A binder for this site on a DNA binding protein has to deal with two kinds of chemistry at once. Aromatic and aliphatic side chains on the target's strands lie close to aspartates and lysines, so covering the nonpolar surface also means accommodating nearby charges. All structures and outcomes described here were predicted by a model, and none was checked by experiment.

Target sequence: MKLFSVYDKKVMFFDSPFCVENDVQAARAFDQAVNDPRSTLSKYPADFALYYLGEYDSGTGAVMCSDIPRLRHEAMEFVRKSAVGEGHEVSEPTTTLPAAGAEE

Starting binder, an 83-residue miniprotein: GVLPRLSPRGRRHFRRLARAAGRVGTPDERAFEDLAVLERAREKYRQIVPQFDPADQPVLRRAVEDPASLRDVAEAYLRVARQ

Predicted starting complex, target first:
């Protein structure tokens, strides 16, 4: 499994790490958090980035840190452009990947 | 500020954490002009208090919880991170 953390660039602190199978799953989780209106990430996306920390072996409990935290994504990469709100928005529920990636 | 009130070992640990943060990111001197950022910092500084020796913990905890001193803690952290 892979270890990741969201870094707060203003406070200069890593959040609690989380484990997922691969980089795609980490990016999906981060995208969801960036677009969740309840999250701090959605309110201040320029302040946050996703970092890779290393590997976790769920069979042994071994943690194998990378030599340094490795930047994967800036939160701003996943910020969706809001539609101009002339029709009532259908407030688009945050969808994980295809809507964010498909929009211009 | 907070650093003179910590033991020599506590000051060394605080500086070690801040210098490590400065190797990962670039300190923003104006970060704590935003009160939302300062409140996020308080939560993170609470998390490091247990890493200090028992005698330093109440000193640091008081500094983190008191609004008048929280900014001093955050500014000391950034100042060391820039070094």
């Amino acid at each position: 499994m892979k270890l990741f953390s969201v870094y707060d660039k203003k406070v200069m602190f890593f959040d609690s790490p989380f484990c997922v199978e691969n980089d795609v799953q980490a990016a999906r989780a981060f995208d969801q958090a960036v677009n969740d209106p309840r999250s701090t990430l959605s309110k201040y996306p320029a302040d946050f980035a996703l970092y890779y920390l290393g590997e976790y072996d769920s069979g042994t409990g071994a943690v194998m840190c990378s030599d340094i935290p490795r930047l994967r994504h800036e939160a701003m990469e996943f910020v969706r452009k809001s539609a101009v709100g002339e029709g009532h928005e259908v407030s688009e529920p945050t969808t994980t990947l295809p809507a964010a990636g498909a929009e211009e | 500020g907070v650093l003179p009130r910590l033991s020599p070992r506590g000051r060394r640990h605080f500086r070690r954490l801040a210098r490590a943060a400065g190797r990962v990111g670039t300190p923003d001197e104006r970060a704590f002009e935003d009160l939302a950022v300062l409140e996020r910092a308080r939560e993170k500084y609470r998390q490091i208090v247990p890493q200090f020796d028992p005698a330093d913990q109440p000193v640091l905890r008081r500094a983190v919880e008191d609004p008048a001193s929280l900014r001093d803690v955050a500014e000391a952290y950034l100042r060391v991170a820039r070094q």

In the starting complex, the binder's third helix ran across the site, with Arg40 and Lys44 facing target aspartates. Its first helix, the following loop and its fifth helix added nonpolar contacts. Each round modified the running best, initially this design, and was compared with it.

## Round 1

Against the target, R40Y+A81L made for a much worse predicted binder. Binder Arg40 had formed salt bridges with target Asp8 and Asp47 and packed against Phe48, whereas binder Ala81 only grazed target Met12. The variant could not be placed reliably. Tyrosine cannot balance two carboxylates, a plausible cause, although Leu81 may have contributed.

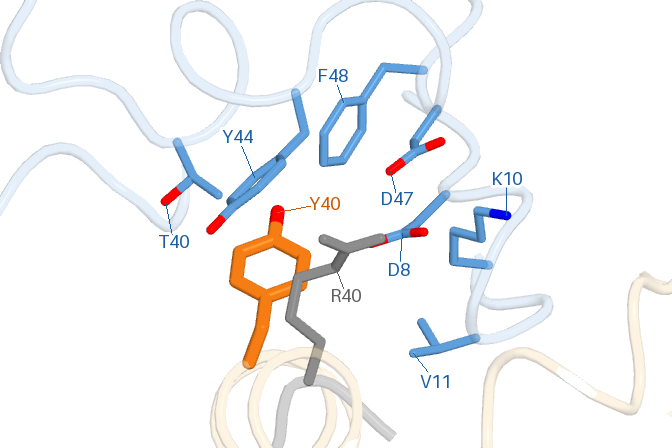
R40Y near target Asp8, Asp47 and Phe48, with the old side chain gray, the new one orange and target residues blue. Each close-up shows one of several predicted models, with close polar atoms joined by dashes; the text counts only contacts that most of the models share.

## Round 2

When E65A+Y77R was introduced, the modelled complex was far weaker, with no dependable geometry. Binder Glu65 had made no consistent contact, but Tyr77 had rested on target Met12 and Phe13. A charged arginine may have been poorly suited to that nonpolar patch.

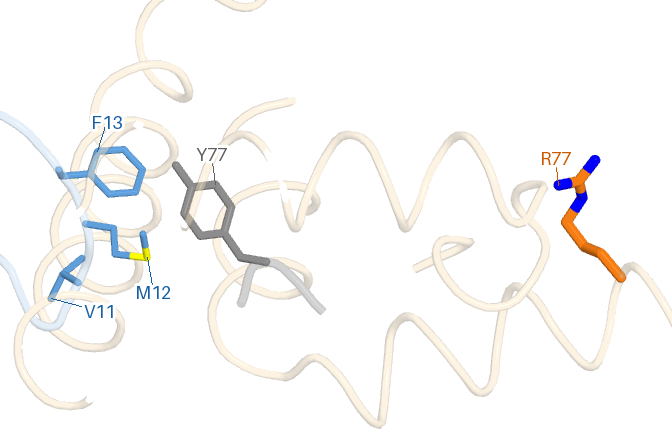
Y77R overlaid on the earlier pose, near target Val11, Met12 and Phe13.

## Round 3

According to the model, K44L+Y45F likely diminished binding. Binder Leu44 preserved the lysine's packing on target Val11 and Phe13 but lost its salt bridge to Asp15. Binder Phe45 and Tyr77 no longer held target Phe13, though binder Gln47 reached it. Either the missing charge or the missing hydroxyl could have mattered.

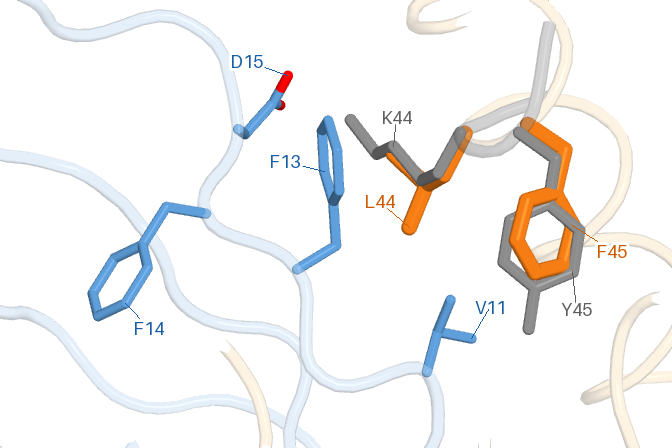
K44L+Y45F beside target Val11, Phe13 and Asp15.

## Round 4

V37A+R40L made for a far poorer predicted binder, whose position on the target was uncertain. Alanine shortened a binder side chain that had leaned on target Lys10, and leucine offered no charge to target Asp8 and Asp47. As in round 1, losing the arginine was a likely but unisolated cause.

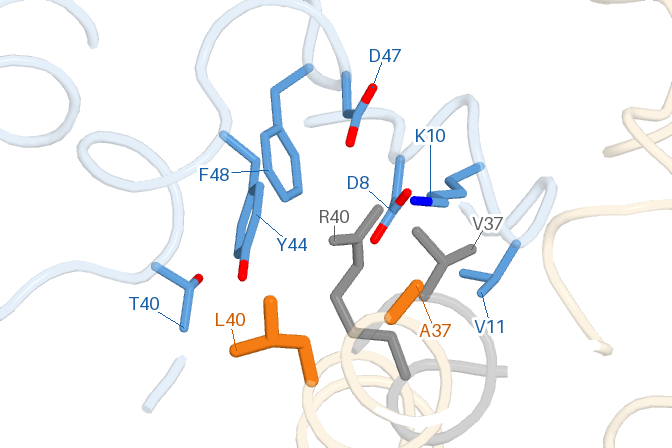
V37A+R40L near target Asp8, Lys10, Asp47 and Phe48.

## Round 5

With A41M+K44I, the computed complex was weaker. Binder Met41 touched target Val11, as alanine had, and Ile44 kept the packing on Val11 and Phe13 without the Asp15 salt bridge. New contacts from binder Val24 to target Tyr51 and binder Arg40 to target Asp47 did not compensate. Nonpolar packing alone seemed insufficient at binder position 44.

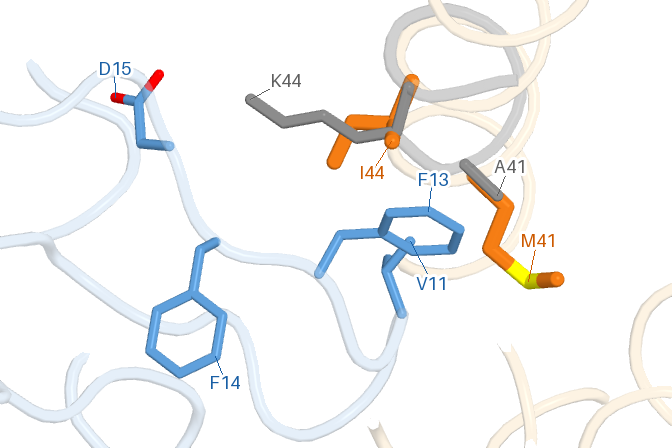
A41M+K44I beside target Val11, Phe13 and Asp15.

## Round 6

The model indicated that F32E+K44T likely reduced binding sharply, and it found no convincing arrangement. Binder Phe32 had only brushed target Lys10, but replacing its ring with a charge may have disturbed the binder's own packing. Threonine, short and neutral, could not reproduce the salt bridge from binder Lys44 to target Asp15.

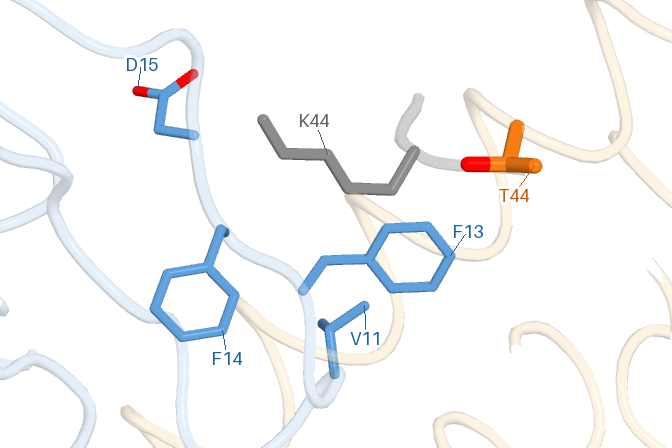
K44T overlaid on the earlier pose, near target Val11, Phe13 and Asp15.

## Round 7

Against the target, D34N+Y45Q gave a much worse predicted binder that settled into no reliable position. Binder Asp34, in a loop, had lacked a steady partner, while Tyr45 had lain against target Phe13. Glutamine would presumably cover that ring less well, though an effect on the loop was also possible.

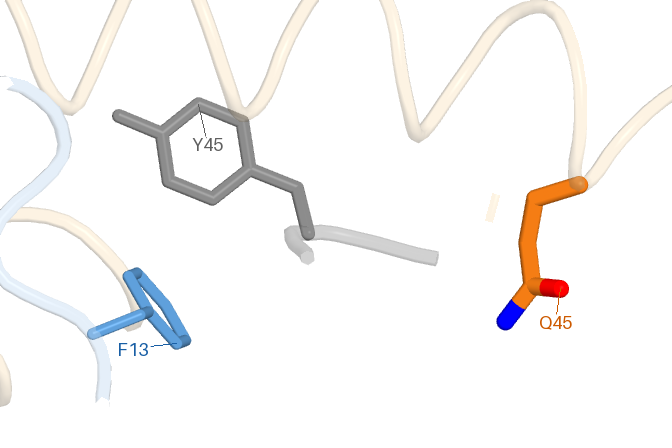
Y45Q overlaid on the earlier pose, beside target Phe13.

## Round 8

When P27E+A41L was introduced, the predicted complex was far weaker. Binder Pro27 had packed on target Met12, whereas Glu27 lay against Lys10 without a salt bridge. Binder Leu41 still met target Val11, but Lys44 lost that contact, and binder Val24 and Arg40 picked up target Tyr51 and Thr40, respectively. Crowding near target Val11 or a looser binder loop might explain the decline.

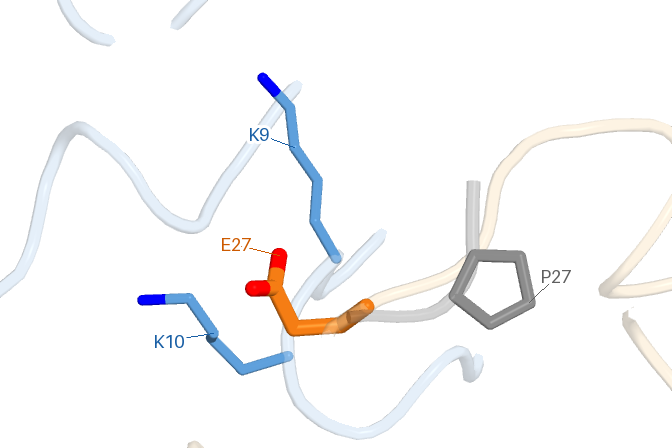
P27E near target Lys9 and Lys10, with the old binder overlaid on the new pose.

## Round 9

By the model's account, D28Q+L78P likely diminished binding greatly, leaving the docking unresolved. Binder Asp28 had made no lasting contact, while Leu78 had packed on target Met12. Proline lacks the backbone hydrogen that a helix needs and may have distorted the fifth helix.

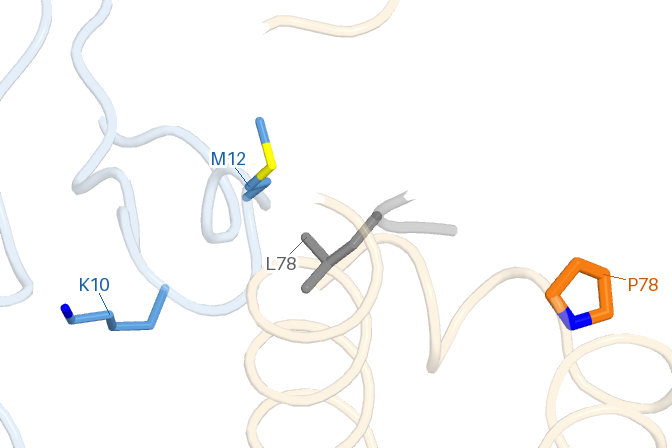
L78P overlaid on the earlier pose, near target Lys10 and Met12.

## Round 10

R40Y+Y77F made for a much worse predicted binder, again without a trustworthy placement. Phenylalanine retained the ring that binder Tyr77 had presented to target Met12 and Phe13. Because that change was conservative, suspicion fell mainly on removing binder Arg40 from target Asp8 and Asp47.

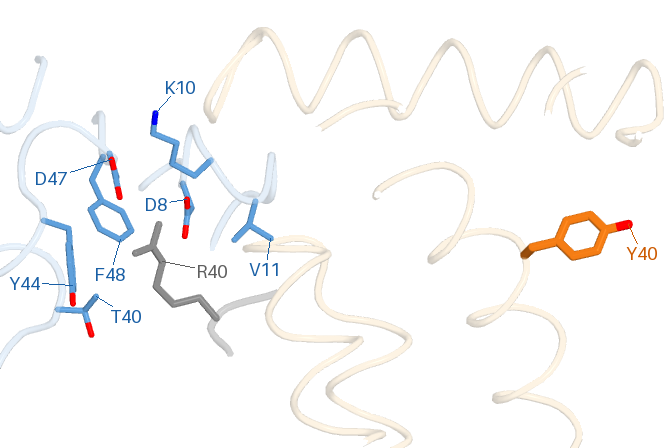
R40Y overlaid on the earlier pose, near target Asp8, Asp47 and Phe48.

## Round 11

With D34V+A41L, the modelled complex was much weaker and its geometry uncertain. Binder Asp34 had no regular target partner, and Ala41 had sat against target Val11. Every enlargement of Ala41 had now accompanied a decline, suggesting limited room, although each came with another substitution.

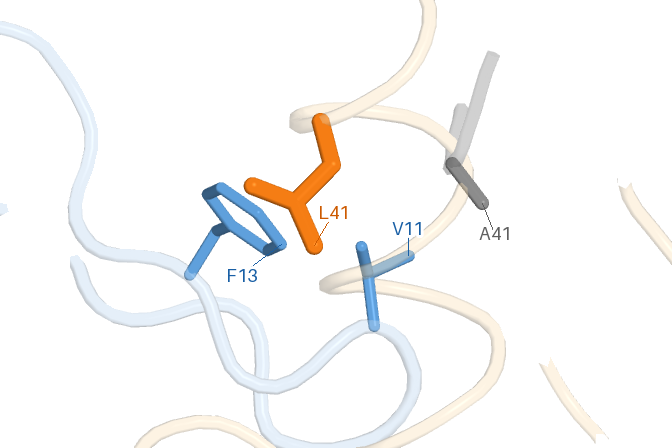
A41L overlaid on the earlier pose, near target Val11 and Phe13.

## Round 12

According to the model, A74L+Y77L likely enhanced binding, and this variant became the running best. Binder Leu74 lightly touched target Val11 and Met12, where alanine had made no steady contact. Leu77 only skimmed Met12, giving up the tyrosine's contact with Phe13, and binder Leu78 left Met12.

Elsewhere, binder Val24 gained target Tyr51 and Pro69, and Gly25 formed a backbone hydrogen bond to target Tyr7. The leucines' own contacts hardly explained the gain, so together they may have let the binder seat differently.

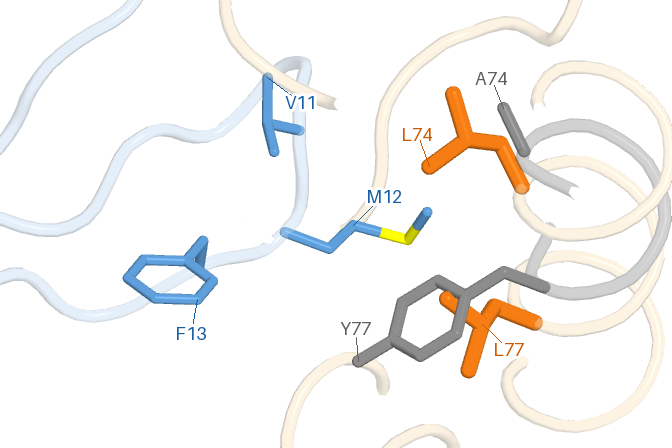
A74L+Y77L beside target Val11, Met12 and Phe13.

## Round 13

Against the target, V24F+K44H made for a far worse predicted binder. Binder Phe24 reached the same target residues as valine: Tyr7, Phe14, Tyr51 and Pro69. His44 kept target Phe13 but lost Val11 and the Asp15 salt bridge, consistent with a shorter, mostly neutral side chain. A backbone hydrogen bond from binder Ala21 to target Tyr7 and renewed packing of binder Leu78 on target Met12 did not offset the loss.

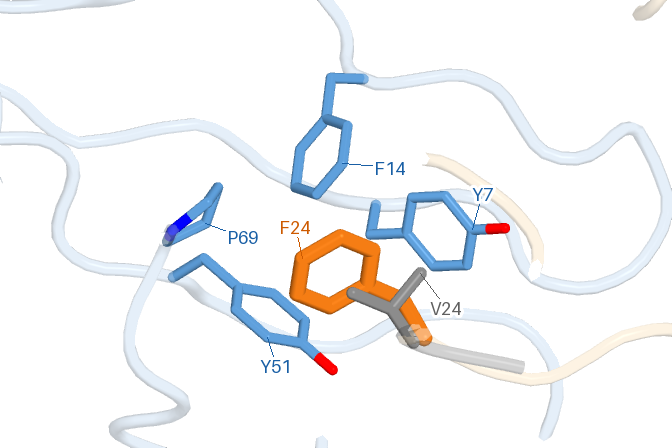
V24F among target Tyr7, Phe14, Tyr51 and Pro69, with the old binder overlaid on the new pose.

## Round 14

When G25L+I48M was introduced, the computed complex was much weaker. Binder Leu25 packed on target Lys9 but lacked glycine's backbone hydrogen bond to Tyr7, perhaps because its bulk shifted the loop. Met48 barely reached target Phe13, which isoleucine had packed against. Binder Thr26 and Gln47 also lost target Met12 and Phe13, respectively, while binder Arg23 gained target Ile68 and both Leu74 and Leu78 packed on Met12.

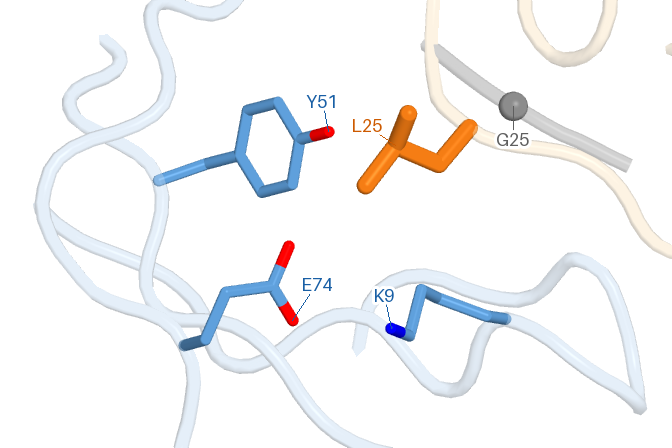
G25L near target Lys9, Tyr51 and Glu74.

## Round 15

The model indicated that A36W+R40K likely weakened binding greatly. Binder Trp36 kept alanine's contact with target Tyr44 and added Thr40. Binder Lys40 retained both salt bridges but packed on target Val11 instead of Thr40 and Phe48. Keeping the charge was therefore not enough in this pair; arginine's flat guanidinium group may have fitted better, or tryptophan may have been too bulky.

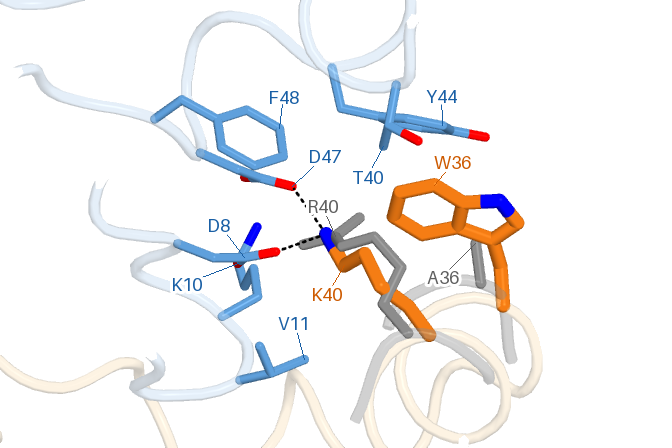
A36W+R40K near target Asp8, Thr40, Tyr44, Asp47 and Phe48.

## Round 16

G25A+T26L made for a better predicted binder and became the running best. Binder Ala25 kept the backbone hydrogen bond to target Tyr7 while adding contact with Lys9. Leu26 packed on target Met12 as threonine had, with a larger nonpolar surface, and binder Arg23 gained target Ile68. A methyl group apparently fitted where leucine had not, although the two substitutions could not be credited separately.

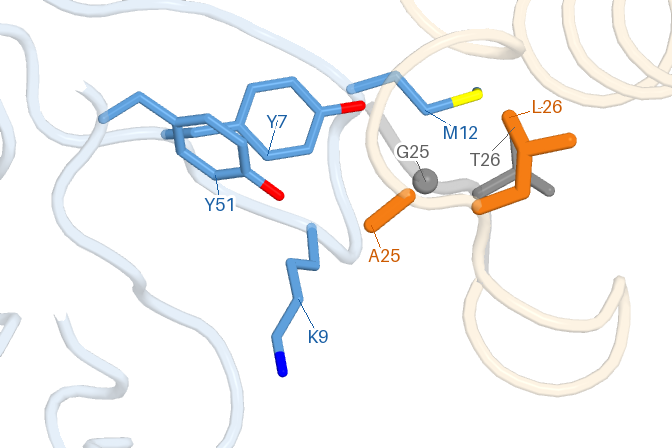
G25A+T26L near target Tyr7, Lys9 and Met12, with the old binder overlaid on the new pose.

## The resulting design

The best design overall carried G25A+T26L+A74L+Y77L. It was predicted to bind far better than the start, with a confidently modelled interface.

Final sequence: GVLPRLSPRGRRHFRRLARAAGRVALPDERAFEDLAVLERAREKYRQIVPQFDPADQPVLRRAVEDPASLRDVLEALLRVARQ

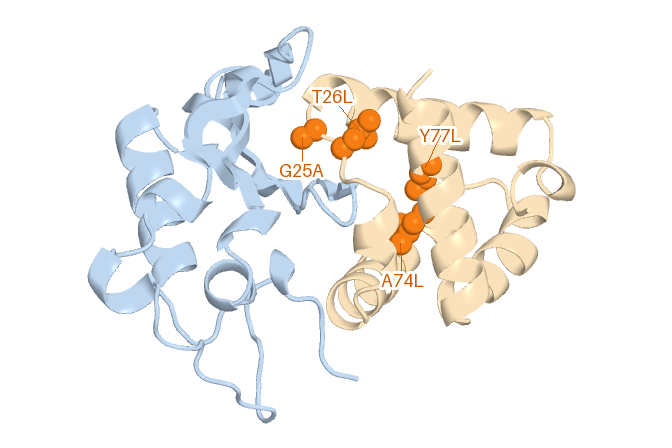
The whole final complex, with the target pale blue, the binder pale orange and side chains that differ from the start as orange spheres.

## What the target wants from a binder

The predictions favored positive charges on the third helix: binder Arg40 between target Asp8 and Asp47 and against Phe48, and binder Lys44 bridging to target Asp15 while packing on Phe13. Binder Tyr45 and Ile48 also covered Phe13, and in the final model Tyr45 hydrogen-bonded to the backbone of target Val11 and Met12. Compact binder residues Ala36, Val37 and Ala41 met target Tyr44, Lys10 and Val11, respectively.

Beyond that helix, the predictions favored nonpolar side chains of modest size. Binder Val24 sat among target Tyr7, Phe14, Tyr51 and Pro69, and a small residue at binder position 25 preserved the backbone hydrogen bond to Tyr7. Binder Ala21, Leu26, Pro27, Phe32 and Leu77 surrounded target Met12.

Since substitutions were always paired, the cautions are inferences. The predictions favored designs that avoided replacing binder Arg40, Lys44 or Tyr45, placing bulk at positions 25, 36 or 41, adding charge beside target Met12, or putting proline in the fifth helix.